# Shaping a minibinder for an OmpA-like domain

The target is an OmpA-like domain-containing protein from Elusimicrobiota.

Target sequence: MKLRTFLLFLCSAALFACASSQKNDEDIPRPAKRDPVIDEQAKKNEKLYNQSEARMAKTLRLPAITYEFDSIRPPEYAYPFLDKVANVMKDKPSLHLIVEGHTDVLGTAEYNYWLGASRAAAMKAYLVSRGVNAERIRIHSYGKDRPLTLDNSSDGRRTNRRVEFSFTTRQWNSIY

Starting binder: MIEPYELFAALYAFAEEKGLSAKETYKLMKKVFGDGVMKKAYKRSVQKTQDPEEGKKYVEEHREEFEELYEKYR

All structures and binding outcomes here are computational predictions, and none has been measured.

## The first helix and the end of the third

What does E16W + Q47Y do? The binder's Glu16 forms a salt bridge with the target's Arg73, while Gln47 grazes the target's Lys124, Arg138 and Ile139. The variant is predicted to bind more weakly. Trp16 packs against Arg73, Tyr47 stays marginal, and the binder shifts, losing the hydrogen bond from its Ser21 to the target's Asp70. Either mutation could be responsible.

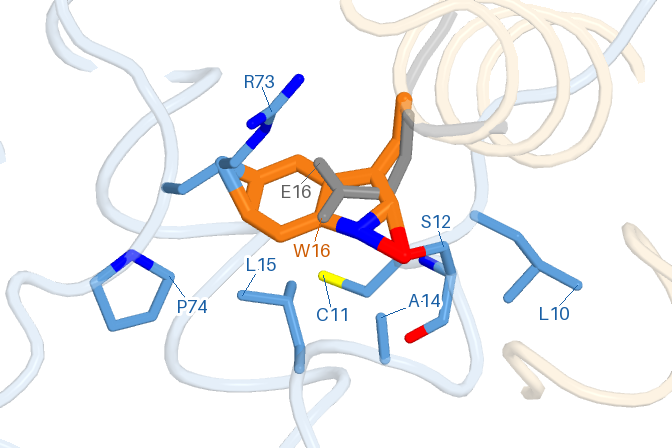
E16W near the target's Arg73 and Pro74, with the old binder overlaid on the new pose, the old side chain gray, the new one orange and target residues blue. Only one of the repeated predictions is pictured each time, with dashes for its possible hydrogen bonds; the text follows the consensus of the predictions, so the two can differ.

How about Y12I + Q47E? Tyr12, in the binder's first helix, packs and hydrogen-bonds against the target's Ser118, and Gln47 is peripheral. This pair ranks lower. In the shifted pose, Ile12 hardly reaches Ser118 and Glu47 has no lasting contact, so contacts seem to be lost without replacement.

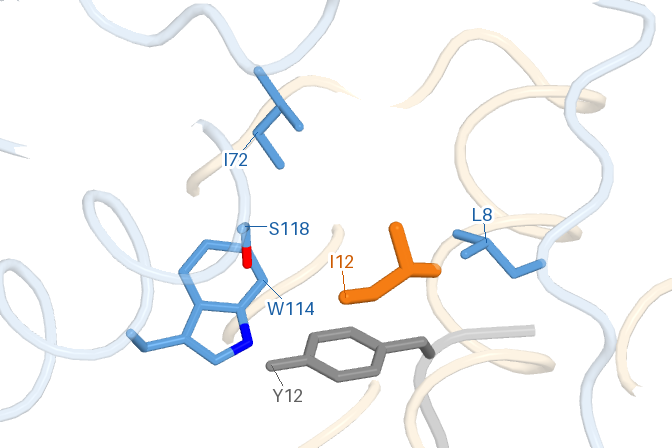
Y12I with the target's Ile72, Trp114 and Ser118.

What happens with K48V + Q50M? The binder's Lys48 brushes the target's Lys124, and Gln50 brushes its Ala121 and Ala125. The change is predicted to be harmless, but no improvement. The pose moves and the binder's Ser21 bond is lost, while neither new side chain gains a real hold.

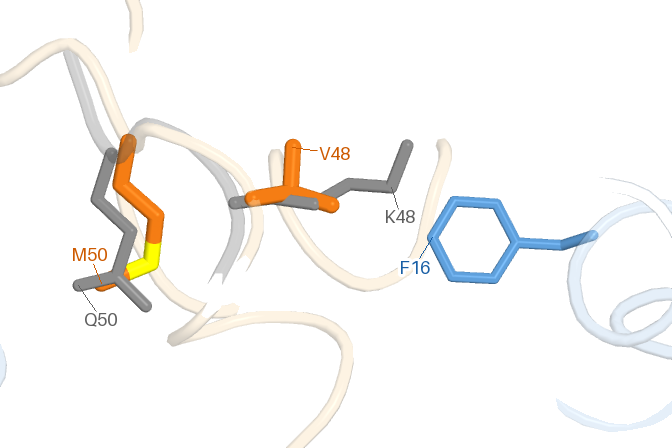
K48V + Q50M with the target's Phe16, the old binder overlaid on the new pose.

Where does T49N lead? Thr49, in the loop after the binder's third helix, rests on the target's Val128. The mutation is expected to reduce affinity. Asn49 only skims the target's Ala134 and Glu135, and the displaced binder loses hydrogen bonds from its Ser21 and Lys23 to the target's Asp70, which may explain the drop.

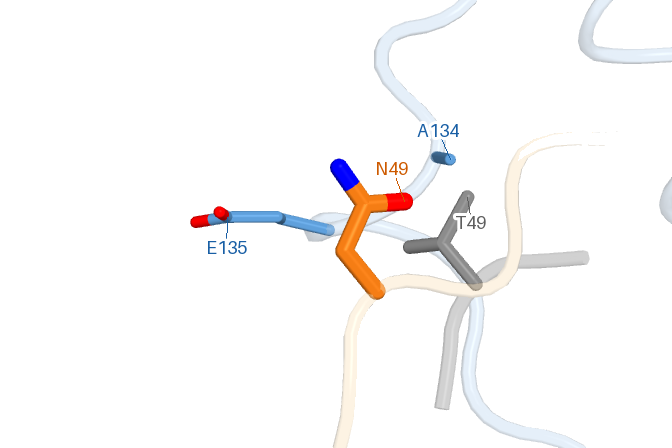
T49N near the target's Ala134 and Glu135, the old binder overlaid on the new pose.

And K48F + P52V? The binder's Lys48 makes little contact, but Pro52, in its fourth helix, sits against the target's Ala125. By the model, this variant is far less likely to bind, and no reliable pose emerges. Proline may help shape the start of that helix, though the two mutations cannot be separated.

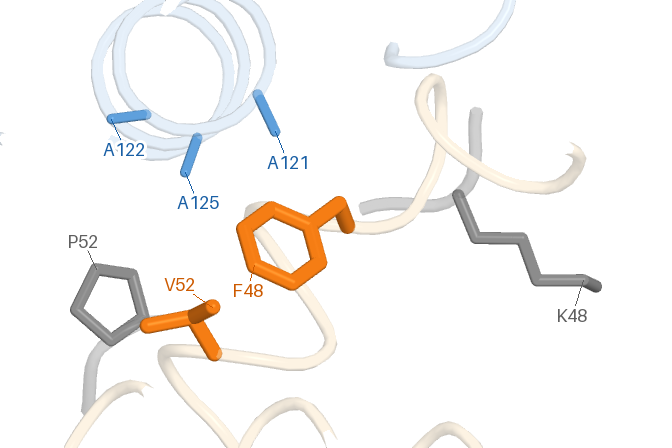
K48F + P52V laid onto the earlier pose, beside the target's Ala121, Ala122 and Ala125.

What does E16F do alone? It replaces the binder glutamate that pairs with the target's Arg73. The variant is predicted to bind more tightly and becomes the parent sequence. Phe16 packs against Arg73, and the binder's Leu7, Gln47 and Lys48 pick up the target's Leu10, Ile175 and Tyr176, respectively. An aromatic face can lie favorably against arginine, perhaps outweighing an exposed salt bridge, although tryptophan brought no gain when paired with Q47Y.

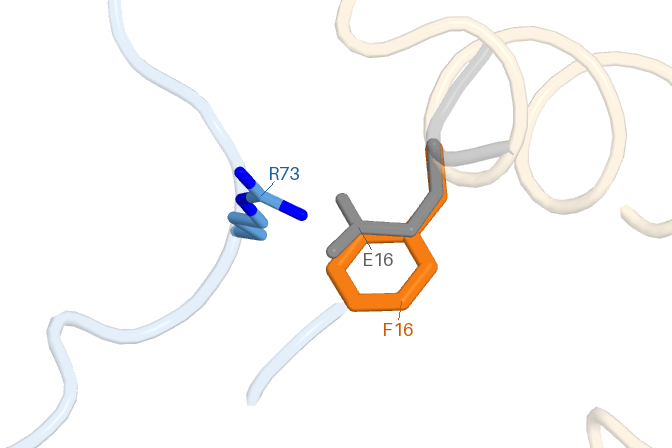
E16F beside the target's Arg73, the old binder overlaid on the new pose.

## The edges of the interface

How does T49N fare in this parent sequence? The binder's Thr49 now lies lightly against the target's Ala134 and Tyr176. The variant ranks lower. Asn49 hydrogen-bonds to the target's Lys124 and Ile137 backbone and packs on Arg138, but the binder moves, loosening its hold on the target's Asp70 and Tyr111. The local gain apparently costs too much elsewhere.

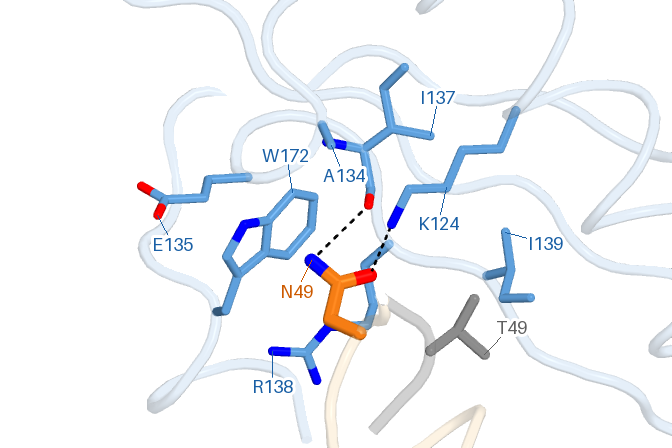
T49N among the target's Lys124, Ile137 and Arg138, the old binder overlaid on the new pose.

Does E68D make a difference? Glu68, in the binder's fourth helix, touches the target's Leu3. Predicted affinity is essentially unchanged, so the parent sequence stays. The shorter Asp68 has no stable partner and the binder's Leu7 leaves the target's Leu10, suggesting that these contacts near the target's N-terminus matter little.

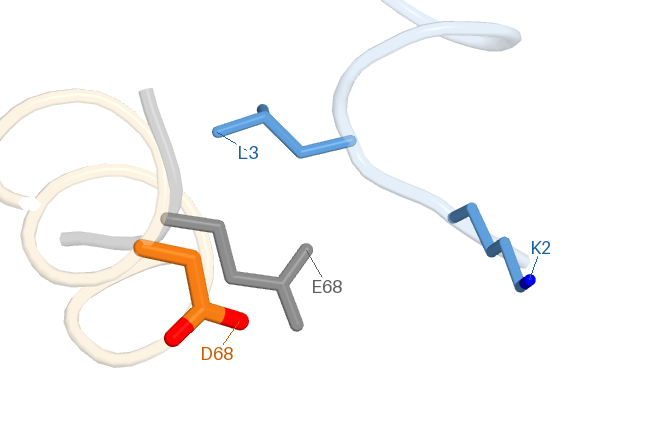
E68D near the target's Lys2 and Leu3.

## The target's Asp70 loop and Trp114 helix

What follows from A22V? Ala22, at the start of the binder's second helix, nestles against the target's Asp70, Ser71 and Ile72, bonding to Asp70 through its backbone. The mutation is predicted to be very harmful, leaving no dependable model of the complex. Valine's branched side chain probably prevents so close an approach.

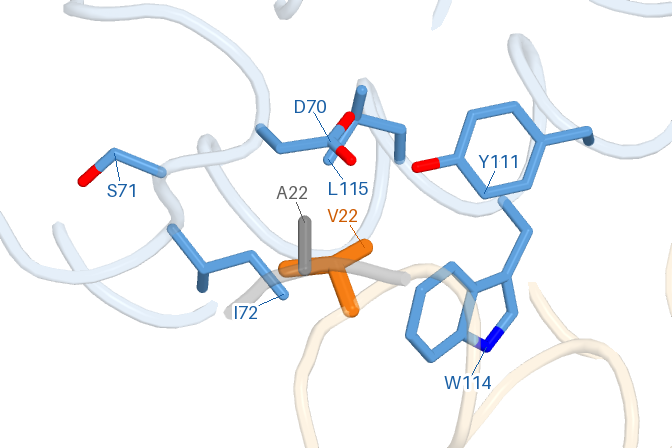
A22V beside the target's Asp70, Ser71, Ile72 and Trp114.

What about K23M + Y42H? The binder's Lys23 packs on the target's Asp70 and Tyr111, with a backbone bond to Asp70. Its Tyr42, in the third helix, lies on the target's Trp114 and Ala117 and hydrogen-bonds to Ser118. The pair is expected to reduce affinity. His42 keeps those partners and Met23 keeps the backbone bond, but Met23 no longer packs on Asp70. The pose shifts and sheds the outlying contacts that came with E16F, leaving the cause uncertain.

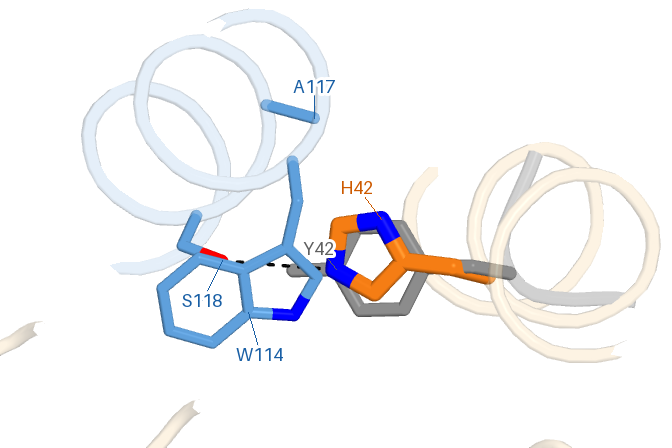
Y42H with the target's Trp114, Ala117 and Ser118.

How does A22G + K23S compare? Both binder residues press against the target's Asp70 loop and bond to it through their backbones. The variant is predicted to bind more weakly. The pose shifts, and Ser23 adds a side-chain hydrogen bond to Asp70, but Gly22 retains only backbone bonding. Losing alanine's methyl group plausibly costs both packing and helix stability, though glycine is not tested alone.

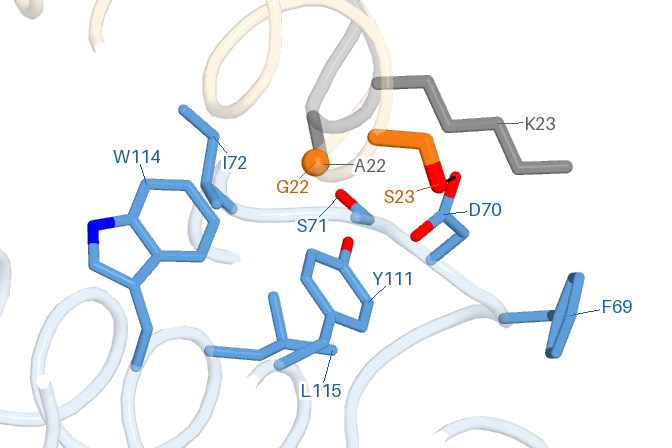
A22G + K23S beside the target's Asp70, Ser71, Ile72 and Tyr111.

What comes of Y12L + Y42R? Both binder tyrosines hydrogen-bond to the target's Ser118, and Tyr42 also covers its Trp114 and Ala117. This variant ranks far lower. In the altered pose, Leu12 packs on the target's Ile72 and Ser118, whereas Arg42 finds no consistent partner. Arginine is the likelier cause, since it puts a flexible, charged group on a largely nonpolar patch.

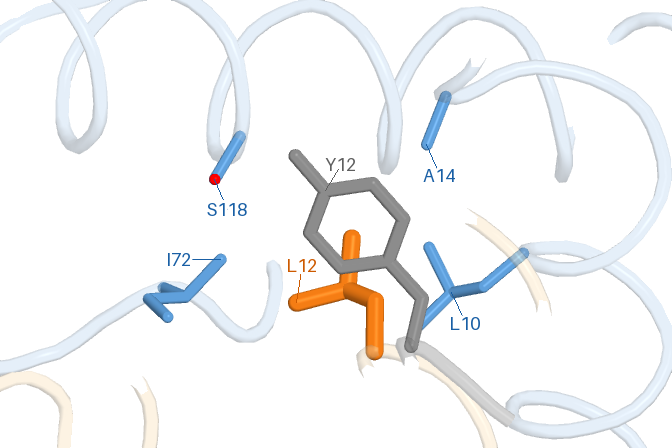
Y12L near the target's Ile72 and Ser118, the old binder overlaid on the new pose.

And F16K + A41I? The binder's Phe16 rests on the target's Arg73, while Ala41 grazes the target's Cys18 and Ser21. The model makes binding far less likely. Neither new residue holds a contact, and the binder shifts, breaking the bonds from its own Ser21 and Ala22 to the target's Asp70. Repulsion between Lys16 and Arg73 may contribute, as may isoleucine's bulk.

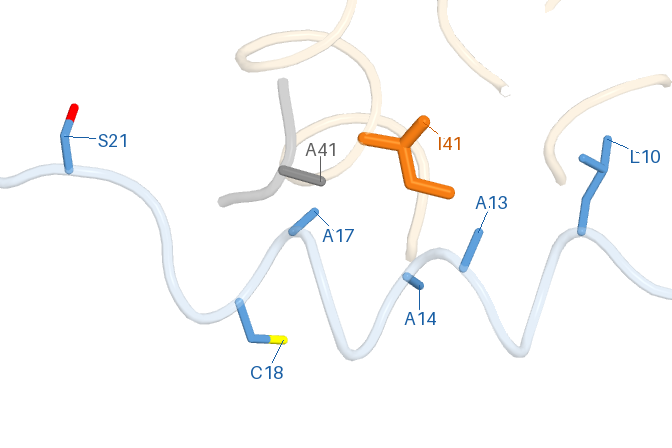
A41I near the target's Ala17, Cys18 and Ser21.

What is the effect of Y42R + D51Y? The binder's Tyr42 lies across the target's Trp114 helix, and its loop residue Asp51 just reaches the target's Val128. The pair is expected to reduce affinity sharply. The pose changes, and neither replacement stays in touch with the target. Arg42 has now detached alongside different mutations, strengthening the inference that this position needs its ring.

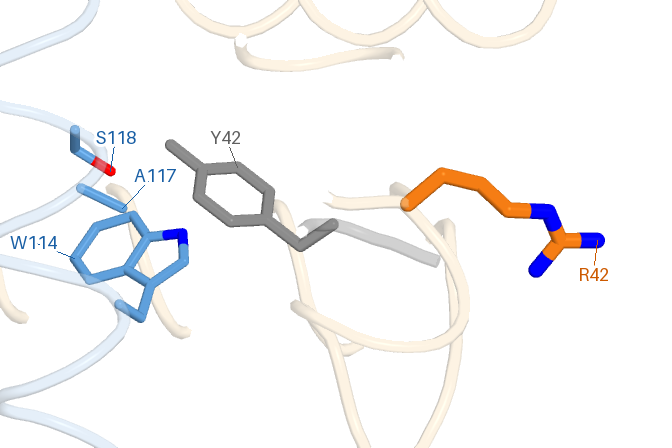
Y42R with the target's Trp114, Ala117 and Ser118.

## The target's strand and central helix

What happens when Y12L + T49N are combined? The binder's Tyr12 packs and hydrogen-bonds against the target's Ser118, while Thr49 skims its Ala134 and Tyr176. The variant is predicted to bind far more tightly and becomes the parent sequence. Leu12 still packs on Ser118, and Asn49 bonds to the target's Lys124 and Ile137 backbone while packing on Arg138. As the binder resettles, its Phe16 reaches the target's Ala122, Tyr42 reaches Tyr113, and the Gln50 backbone bonds to Lys124. Since T49N alone ranked lower, the smaller leucine may allow a pose in which asparagine's bonds pay off, but Y12L is never tested alone.

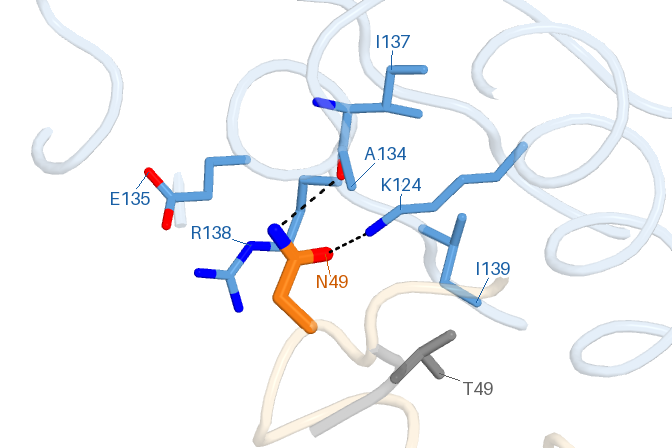
T49N with the target's Lys124, Ile137 and Arg138, the old binder overlaid on the new pose.

How does K23S + V46I fare? The binder's Lys23 lies on the target's Phe69 and Asp70, with a backbone bond to Asp70, and Val46 packs on the target's strand at Ile139. The pair is predicted to be helpful and is carried into the parent sequence. Ser23 bonds to Asp70 through both backbone and hydroxyl, and Ile46 keeps the Ile139 contact, although the Asn49 backbone releases Lys124. The added polar bond, the larger hydrophobic side chain or both could account for the gain.

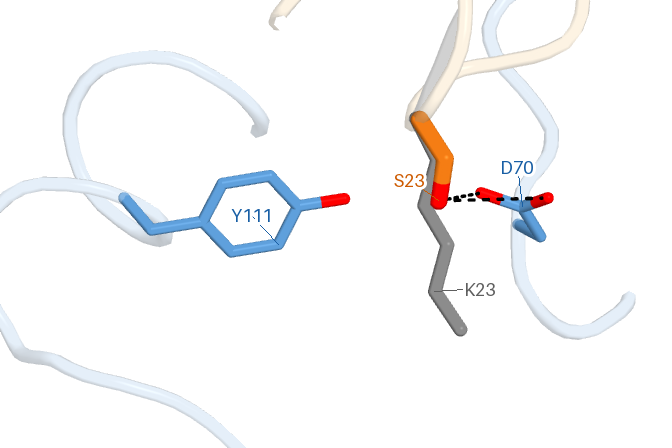
K23S beside the target's Asp70 and Tyr111, the old binder overlaid on the new pose.

What does M29L do? Met29, in the binder's second helix, packs against the target's Trp114. This variant is predicted to bind much more weakly. Leu29 still touches Trp114, the binder's Phe8 joins it, and its Ala22 loses the target's Ser71. These contacts hardly explain so large a drop, though flexible, unbranched methionine may fit the ring better.

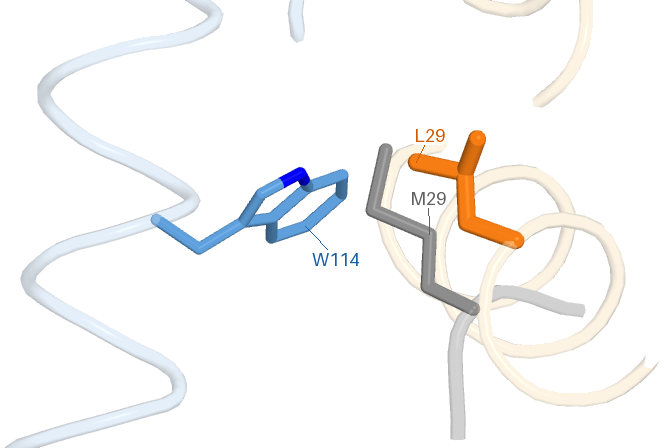
M29L against the target's Trp114.

## What this target wants

The best design carries Y12L + E16F + K23S + V46I + T49N. It ranks far higher than the starting binder, and its interface is predicted with confidence.

Final binder: MIEPYELFAALLAFAFEKGLSASETYKLMKKVFGDGVMKKAYKRSIQKNQDPEEGKKYVEEHREEFEELYEKYR

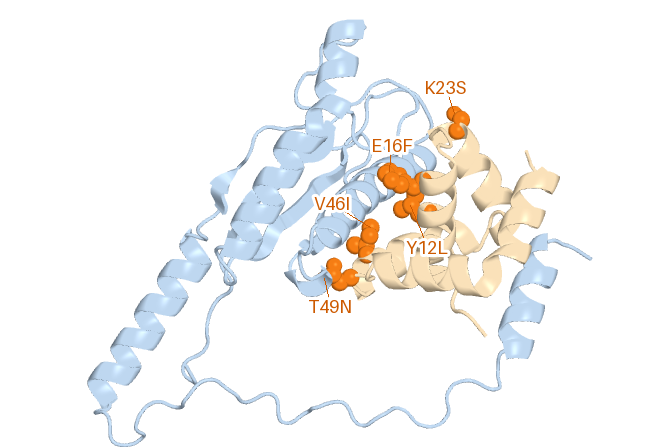
The final complex, with the target pale blue, the binder pale orange and the side chains that differ from the start as orange spheres.

The predictions favor a hydrophobic cluster around the target's Trp114, formed by the binder's Thr25, Tyr26, Met29, Met38 and Tyr42. At the target's Asp70 loop, they favor close hydrogen bonding from the binder's Ser21, Ala22 and Ser23, with alanine's small side chain supplying the packing. Phenylalanine at binder position 16 suits the target's Arg73 and Pro74.

Two further preferences appear only as pairs: the binder's Leu12 on the target's Ser118 with Asn49 bonding to Lys124 and Ile137, and the binder's Ser23 with Ile46 on the target's Ile139. The binder's Pro52 also remains, resting on the target's Lys124, Ala125 and Val128.

On the binder, the predictions argue against valine at 22, leucine at 29 and asparagine at 49 without its partner mutation. Less certainly, because they came in pairs, they disfavor arginine at 42, lysine at 16, glycine at 22 and replacing Pro52 with valine.